Substitutions in a minibinder against an ArsR-type helix-turn-helix protein

The target is an HTH arsR-type domain-containing protein from Actinophytocola sp., and the sequence used may be a single domain of it. The site is largely helical, combining a stretch near the N-terminus with another near the C-terminus.

Target sequence: MDHDEVAERRFDVSRALDNRVRLAVLCALAAGDVPVADLVERMGGTVPGHLTVLRAAGLVDTGLAGRVRLASLHVVALLRALDAVASVERQPSG

The starting design is a minibinder of 63 residues in three helices: MTEREIAESALAELREMGEPNEDILFLARAFLRAVERFPEPSPRLAERYAAFLERLIDLVEES

Co-folded model of the target and the binder:
């Protein structure tokens, strides 16, 4: 495991998270991969450019059929935890 | 089911993956700053995310 690669990505990660749409995209991916078209429908036409930034930071990948998924194991674990917090709040009221 | 239980479970999961504490702290702090600046998915949920992230950071620092 190459710790230097993680350290260099830290600056890219910080920059990538400094945007409301990119943060929203990451939150949406917590429950699983999502087609790019769905992200565009939810969040607007700037999404493809934001995905480029997120990919460069190592936060997302694009797989088969243009499905976007989280690319880092510790990001997956963290965002799953945030999704669990969101699920507790959403269920009682709908 | 509580935010504390979620944070403890998340830390356990990260440790099972072998993630160094430095990476966990970096990521939790980066997301904390992000949710404090951008209230996503909503202001109410962002506050809960921030509280969760602060707790996770505290748990990692205790170890």
């Amino acid at each position: 495991m190459d710790h230097d690669e993680v350290a260099e990505r830290r600056f890219d990660v910080s920059r990538a998270l400094d945007n409301r749409v990119r943060l929203a995209v990451l939150c949406a991916l917590a429950a699983g991969d999502v087609p790019v078209a769905d992200l565009v429908e939810r969040m607007g036409g700037t999404v493809p450019g934001h995905l480029t930034v997120l990919r460069a930071a190592g936060l997302v990948d694009t797989g088969l059929a243009g499905r976007v998924r989280l690319a880092s194991l510790h990001v997956v674990a963290l965002l799953r935890a945030l999704d669990a917090v969101a699920s507790v709040e959403r269920q009682p009221s709908g | 089911m509580t935010e504390r239980e979620i944070a403890e479970s998340a830390l356990a999961e990260l440790r099972e993956m072998g993630e160094p504490n430095e990476d966990i702290l970096f990521l939790a702090r980066a997301f904390l700053r992000a949710v404090e600046r951008f209230p996503e998915p909503s202001p109410r949920l962002a506050e809960r995310y921030a509280a969760f992230l602060e707790r996770l950071i505290d748990l990692v620092e205790e170890s």

All structures and effects on binding described here come from computation rather than measurement. In each round, a script makes one or more substitutions in the best design so far.

1. The first round makes F38T/Y49V. Binder F38, in the loop after helix 2, rests against target D18, N19 and R20, while Y49 in helix 3 contacts target L82, V85 and A86 and hydrogen-bonds to the L82 backbone. Predicted binding is far weaker. The complex cannot be modelled reliably, so the new contacts are unknown. Replacing two large rings with short side chains may remove too much contact surface.

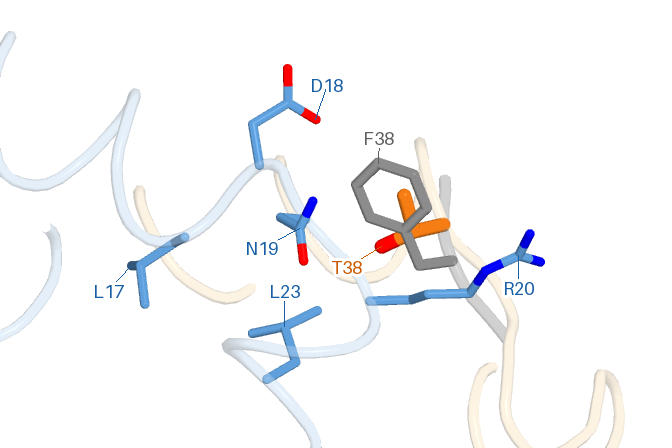
F38T beside target D18, N19, R20 and L23, with the old side chain in gray, the new one in orange and target residues in blue. These views use one predicted model apiece and draw its polar contacts as dashes; the text follows the consensus of the predictions, so the two can differ.

2. L27Y/L53K alters two binder leucines: L27 in helix 2 touches target H74, V75 and L78, and L53 in helix 3 touches target L78 and L82. The variant is expected to be a much weaker binder than the start. No dependable binding arrangement emerges. A bulky phenol or a charged amine could each be hard to accommodate on this mostly nonpolar surface.

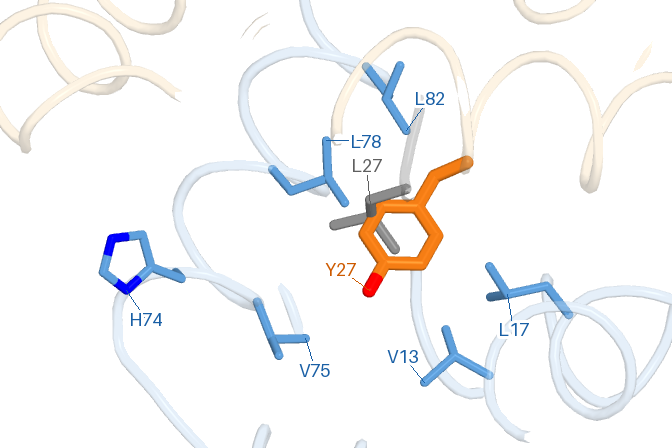
L27Y among target V13, H74, V75 and L78.

3. I6E/Y49F changes binder I6, which lies in helix 1 against target A81, A84 and V85, and removes the Y49 hydroxyl that bonds to the backbone of target L82. Predicted binding is much weaker. E6 only grazes the former partners of isoleucine, and F49 retains target L82 and V85 without the hydrogen bond. Binder E40 also loses its packing against target R20, L23 and A24. A charge facing a nonpolar patch is a plausible cost, although the missing hydroxyl may contribute.

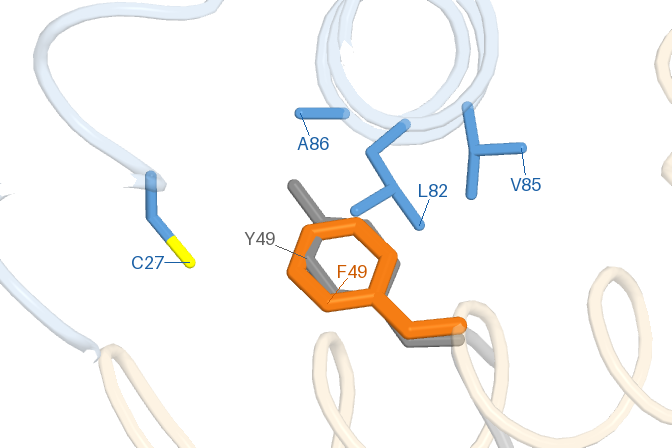
Y49F next to target L82, V85 and A86.

4. F31L acts alone on helix 2, where binder F31 sits among target L17, L23, L26, L78 and L79. The result is expected to be a weaker binder. L31 keeps target L17, L78 and L79 but no longer reaches L23 or L26, suggesting that the larger ring is needed to span this leucine cluster.

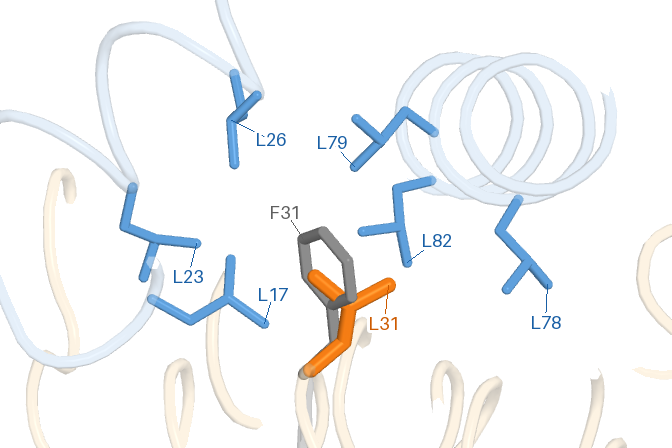
F31L surrounded by target L17, L23, L26, L78 and L79.

5. F38L replaces the binder ring lying on target D18, N19 and R20. Predicted binding is weaker, and the start remains the best design so far. L38 touches target D18, N19 and L23 but gives up R20. Hydrophobicity alone seems insufficient here, perhaps because a flat ring covers the target loop and the adjoining arginine better than a branched chain.

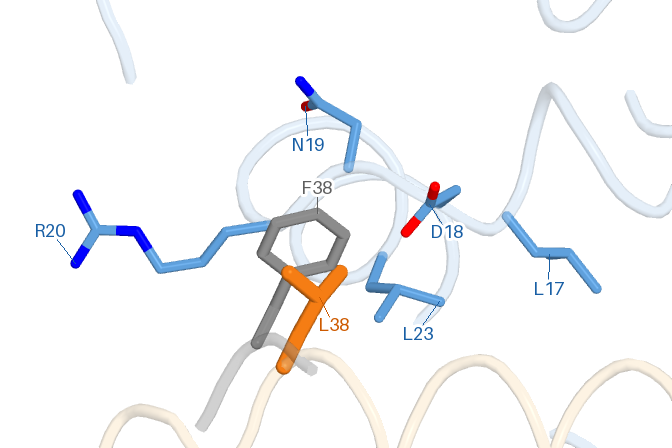
F38L near target D18, N19, R20 and L23.

6. Y49K/L53F changes neighbouring turns of binder helix 3. Y49 contacts target L82, V85 and A86, with its hydrogen bond to the L82 backbone, and L53 contacts target L78 and L82. Predicted binding is far stronger, and both substitutions are carried forward. K49 and F53 each lie against target L82, and binder L14 gains target L78, while binder E40 loses its salt bridge to target R20. These contacts do not readily explain the gain. The pair may fit better around L82, with lysine offering its aliphatic stem, but this round cannot divide the credit.

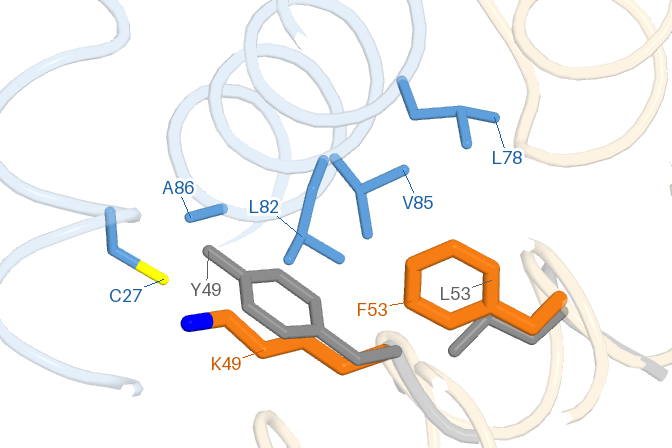
Y49K/L53F with target L78, L82, V85 and A86.

7. E3T replaces a glutamate early in binder helix 1 that only brushes target V85. The variant is expected to be a stronger binder and becomes the best design so far. T3 makes no lasting contact with the target, so any benefit is probably indirect, perhaps through overall charge or the start of the helix.

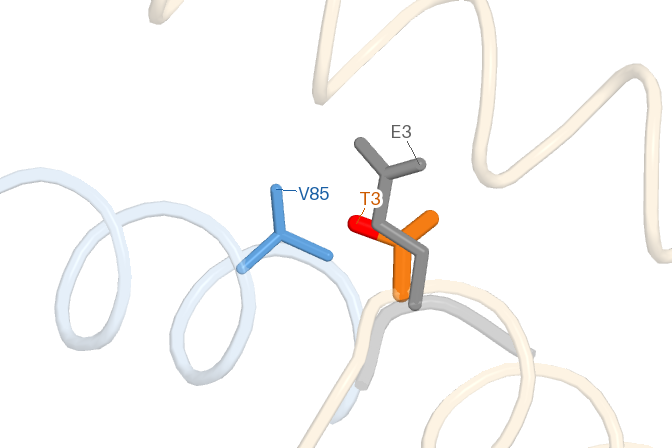
E3T in relation to target V85.

8. In M17L/E19A, the old binder residues are M17 of helix 1, which at this stage touches target L73 and H74, and loop residue E19, which contacts and hydrogen-bonds to H74. Predicted binding is stronger, so the pair joins the best design so far. Binder L17 keeps both partners of methionine, A19 touches H74 without the hydrogen bond, and binder F31 gains target V75. Compact nonpolar side chains may suit this edge better than flexible ones, although neither substitution is tested alone.

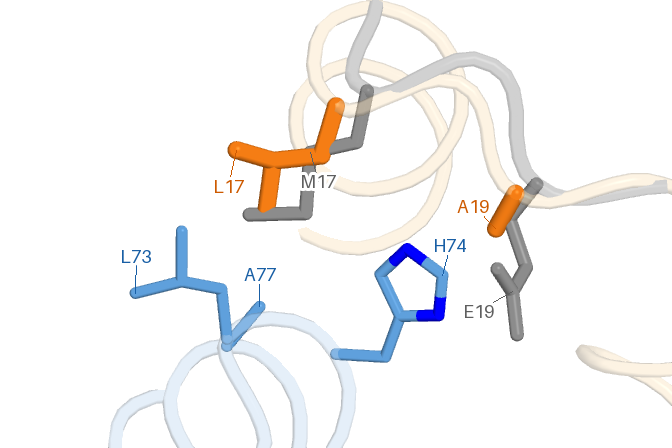
M17L/E19A beside target L73, H74 and A77.

9. A34D/F38E introduces two acids. Binder A34 in helix 2 touches target L23, and F38 now covers target L23 as well as D18, N19 and R20. This is expected to be a far weaker binder. D34 stays against L23, while E38 keeps only R20, with which it forms a salt bridge. That pairing probably cannot repay the loss of the ring and the placement of charge against a leucine.

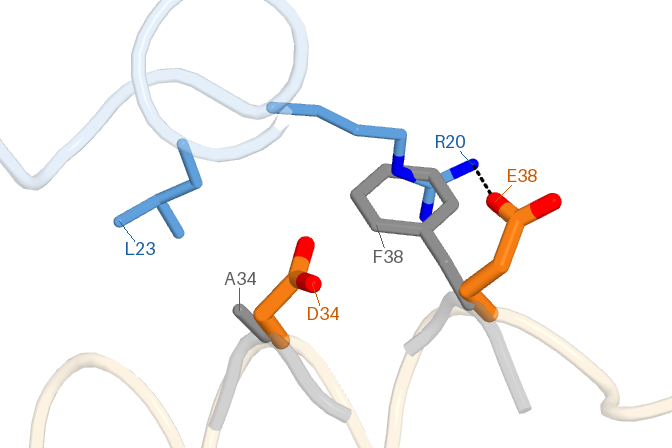
A34D/F38E near target R20 and L23, with the old binder superimposed on the new pose.

10. F38Y/R48A adds a hydroxyl to the binder ring on target D18, N19, R20 and L23, and shortens R48 in helix 3, which now only skims target V85, A86, V88 and E89. Predicted binding is essentially unchanged, and the pair is not kept. Y38 loses L23 but holds the other partners and hydrogen-bonds to the side chain and backbone of D18; A48 remains marginal. Tyrosine seems to preserve the role of the ring, though opposing effects of the two substitutions could cancel.

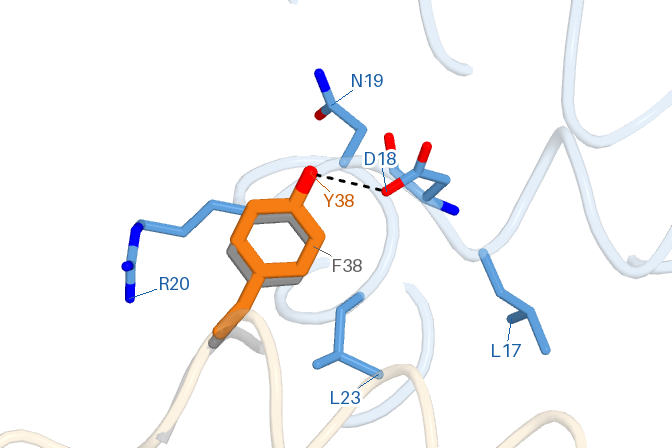
F38Y alongside target D18, N19, R20 and L23.

11. F38P/R44E exchanges the same ring on target D18, N19, R20 and L23 for proline, and reverses the charge of binder R44, a helix 3 residue with no persistent target contact. Much weaker binding is predicted. P38 has no stable hold on the target, and E44 lies near the similarly charged target E89. Lost packing, a constrained loop and repulsion could all contribute.

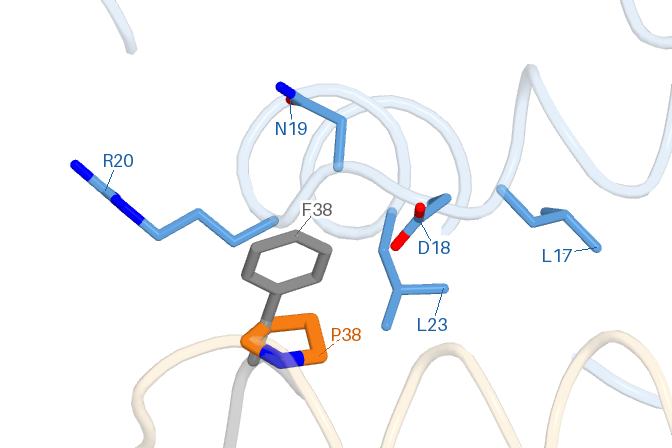
F38P shown with target D18, N19, R20 and L23.

12. F31Y/R44L modifies binder F31, currently against target L17, L23, L26, V75 and L79, along with R44, which has no regular partner on the target. The variant is expected to be a much weaker binder. Y31 loses target L26 and V75, and L44 also stays out of steady contact. A hydroxyl in the leucine cluster is the likelier cause, since burying an unpaired polar group is costly, but an effect of L44 cannot be excluded.

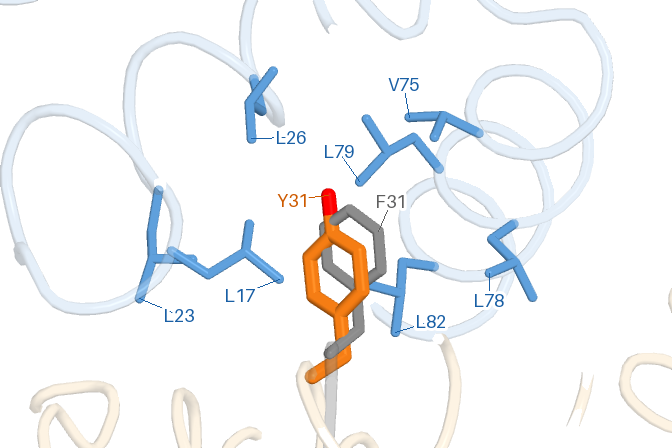
F31Y among target L17, L23, L26, V75 and L79.

13. I6M/F38Q changes both binder I6, on target A81, A84 and V85, and binder F38, on target D18, N19, R20 and L23. Predicted binding is weaker. M6 retains only V85, while Q38 touches N19 and R20 and hydrogen-bonds to the R20 backbone. Both positions cover less of the target, which the added hydrogen bonding apparently does not offset.

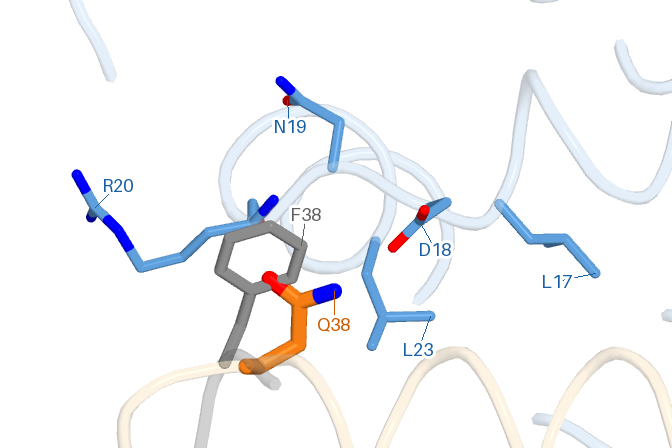
F38Q next to target D18, N19, R20 and L23.

14. L45E places an acid in binder helix 3, where leucine touches target A86. Predicted binding stays about the same, and leucine is retained. E45 still contacts A86, so this position is probably exposed enough for the carboxylate to remain in water.

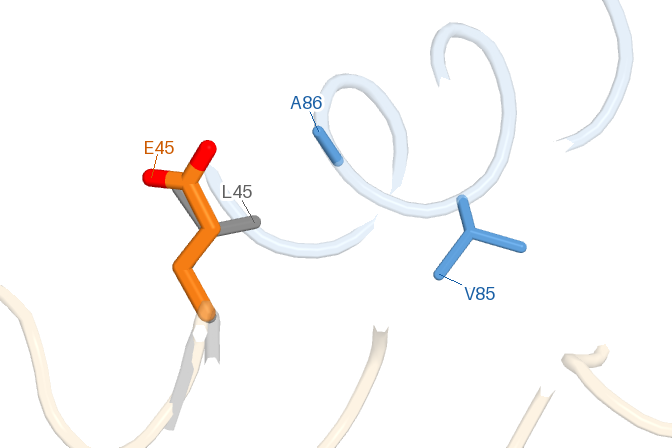
L45E beside target V85 and A86.

15. K49F replaces only the binder lysine lying against target L82. The design is expected to be a far weaker binder. F49 nevertheless touches more of the target, adding V85 and A86, while binder F31 exchanges target L23 and L26 for L78. The local contacts do not explain the loss. One possibility is that a ring next to binder F53 shifts how the helices sit across the site.

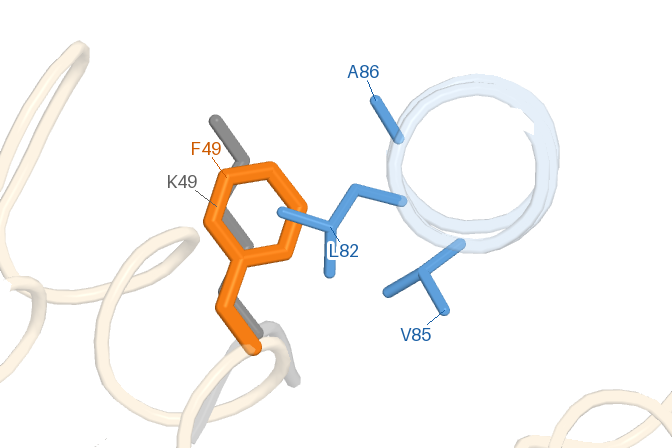
K49F facing target L82, V85 and A86.

16. L27F/K49Y enlarges binder L27, now on target V75 and L78, and restores the original tyrosine in place of the lysine on target L82. Predicted binding is far weaker. F27 adds target V13 and H74, and Y49 adds V85 without recovering its hydrogen bond. Meanwhile, binder L17 loses target H74 and binder F31 loses target L23. As in the previous round, extra bulk may disturb packing elsewhere.

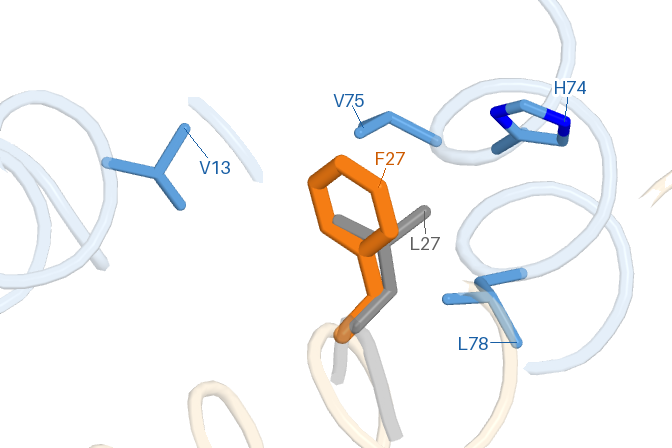
L27F amid target V13, H74, V75 and L78.

17. R37E/F38W alters binder R37 in helix 2, which forms a salt bridge with target D18, and the adjacent ring on target D18, N19, R20 and L23. A weaker binder is expected. E37 puts negative charge near D18, and W38 keeps the partners of phenylalanine except L23. Turning attraction into repulsion is a likely cost, while the separate effect of tryptophan is unknown.

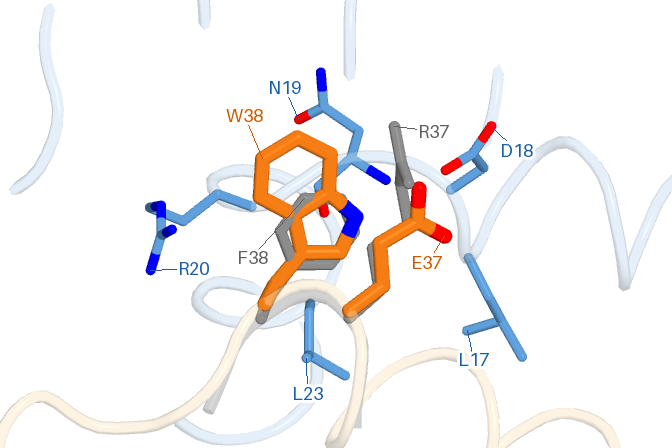
R37E/F38W with target D18, N19, R20 and L23.

18. F26N/R37H replaces binder F26, which rests on target R10 and V13 from helix 2, and R37, the salt-bridge partner of target D18. Predicted binding is weaker. N26 touches only R10, H37 makes a hydrogen bond to D18 in place of the salt bridge, and binder D23 loses its salt bridge to target R10. Reduced nonpolar cover and lost charge pairing may both matter.

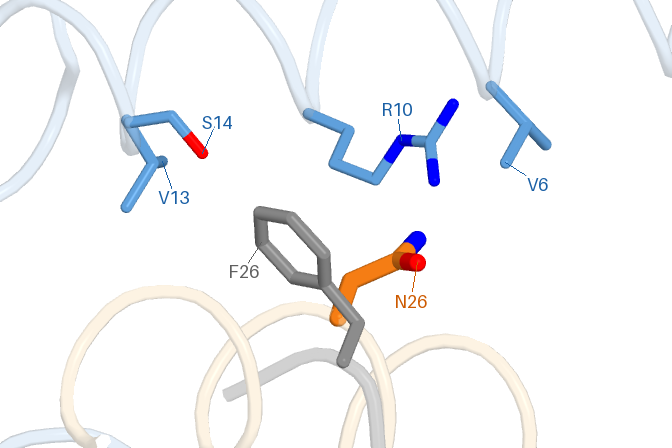
F26N near target V6, R10, V13 and S14.

The best design overall is that of round 8, carrying E3T/M17L/E19A/Y49K/L53F. Its predicted binding is far stronger than that of the start, and its interface is modelled with confidence.

Final sequence: MTTREIAESALAELRELGAPNEDILFLARAFLRAVERFPEPSPRLAERKAAFFERLIDLVEES

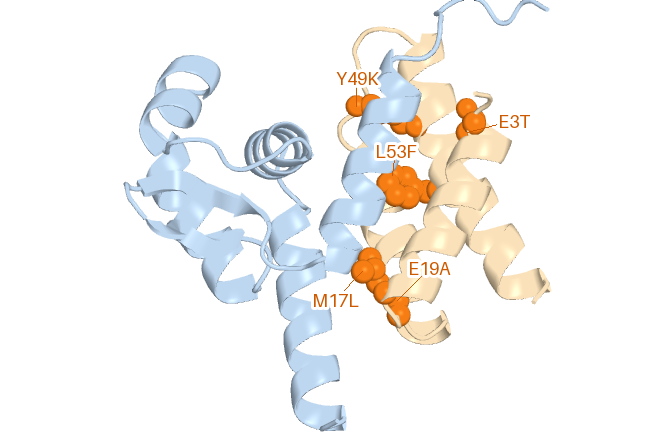
The final complex, with the target in pale blue, the binder in pale orange and the side chains of E3T/M17L/E19A/Y49K/L53F as orange spheres.

The predictions favor a binder with a closely fitted nonpolar face. Phenylalanine at binder position 31 spans target L17, L23, L26, V75 and L79, and phenylalanine at 38 covers target D18, N19, R20 and L23. Leucine is predicted to weaken binding at either position, although tyrosine appears tolerable at 38. Around target L82, the favored pairing is binder K49 with F53, and around target L73 and H74 it is binder L17 with A19. Threonine is preferred to glutamate at binder position 3, while position 45 accepts leucine or glutamate.

With less certainty, because the evidence comes from paired substitutions, the predictions favor keeping binder I6, F26 and L27 for nonpolar packing, and R37 opposite target D18. They disfavor polar groups against the target's hydrophobic patches, an acid at binder position 37, and non-aromatic residues at 38. They also disfavor an aromatic residue at 49 alongside F53, even though it touches more of the target than lysine does.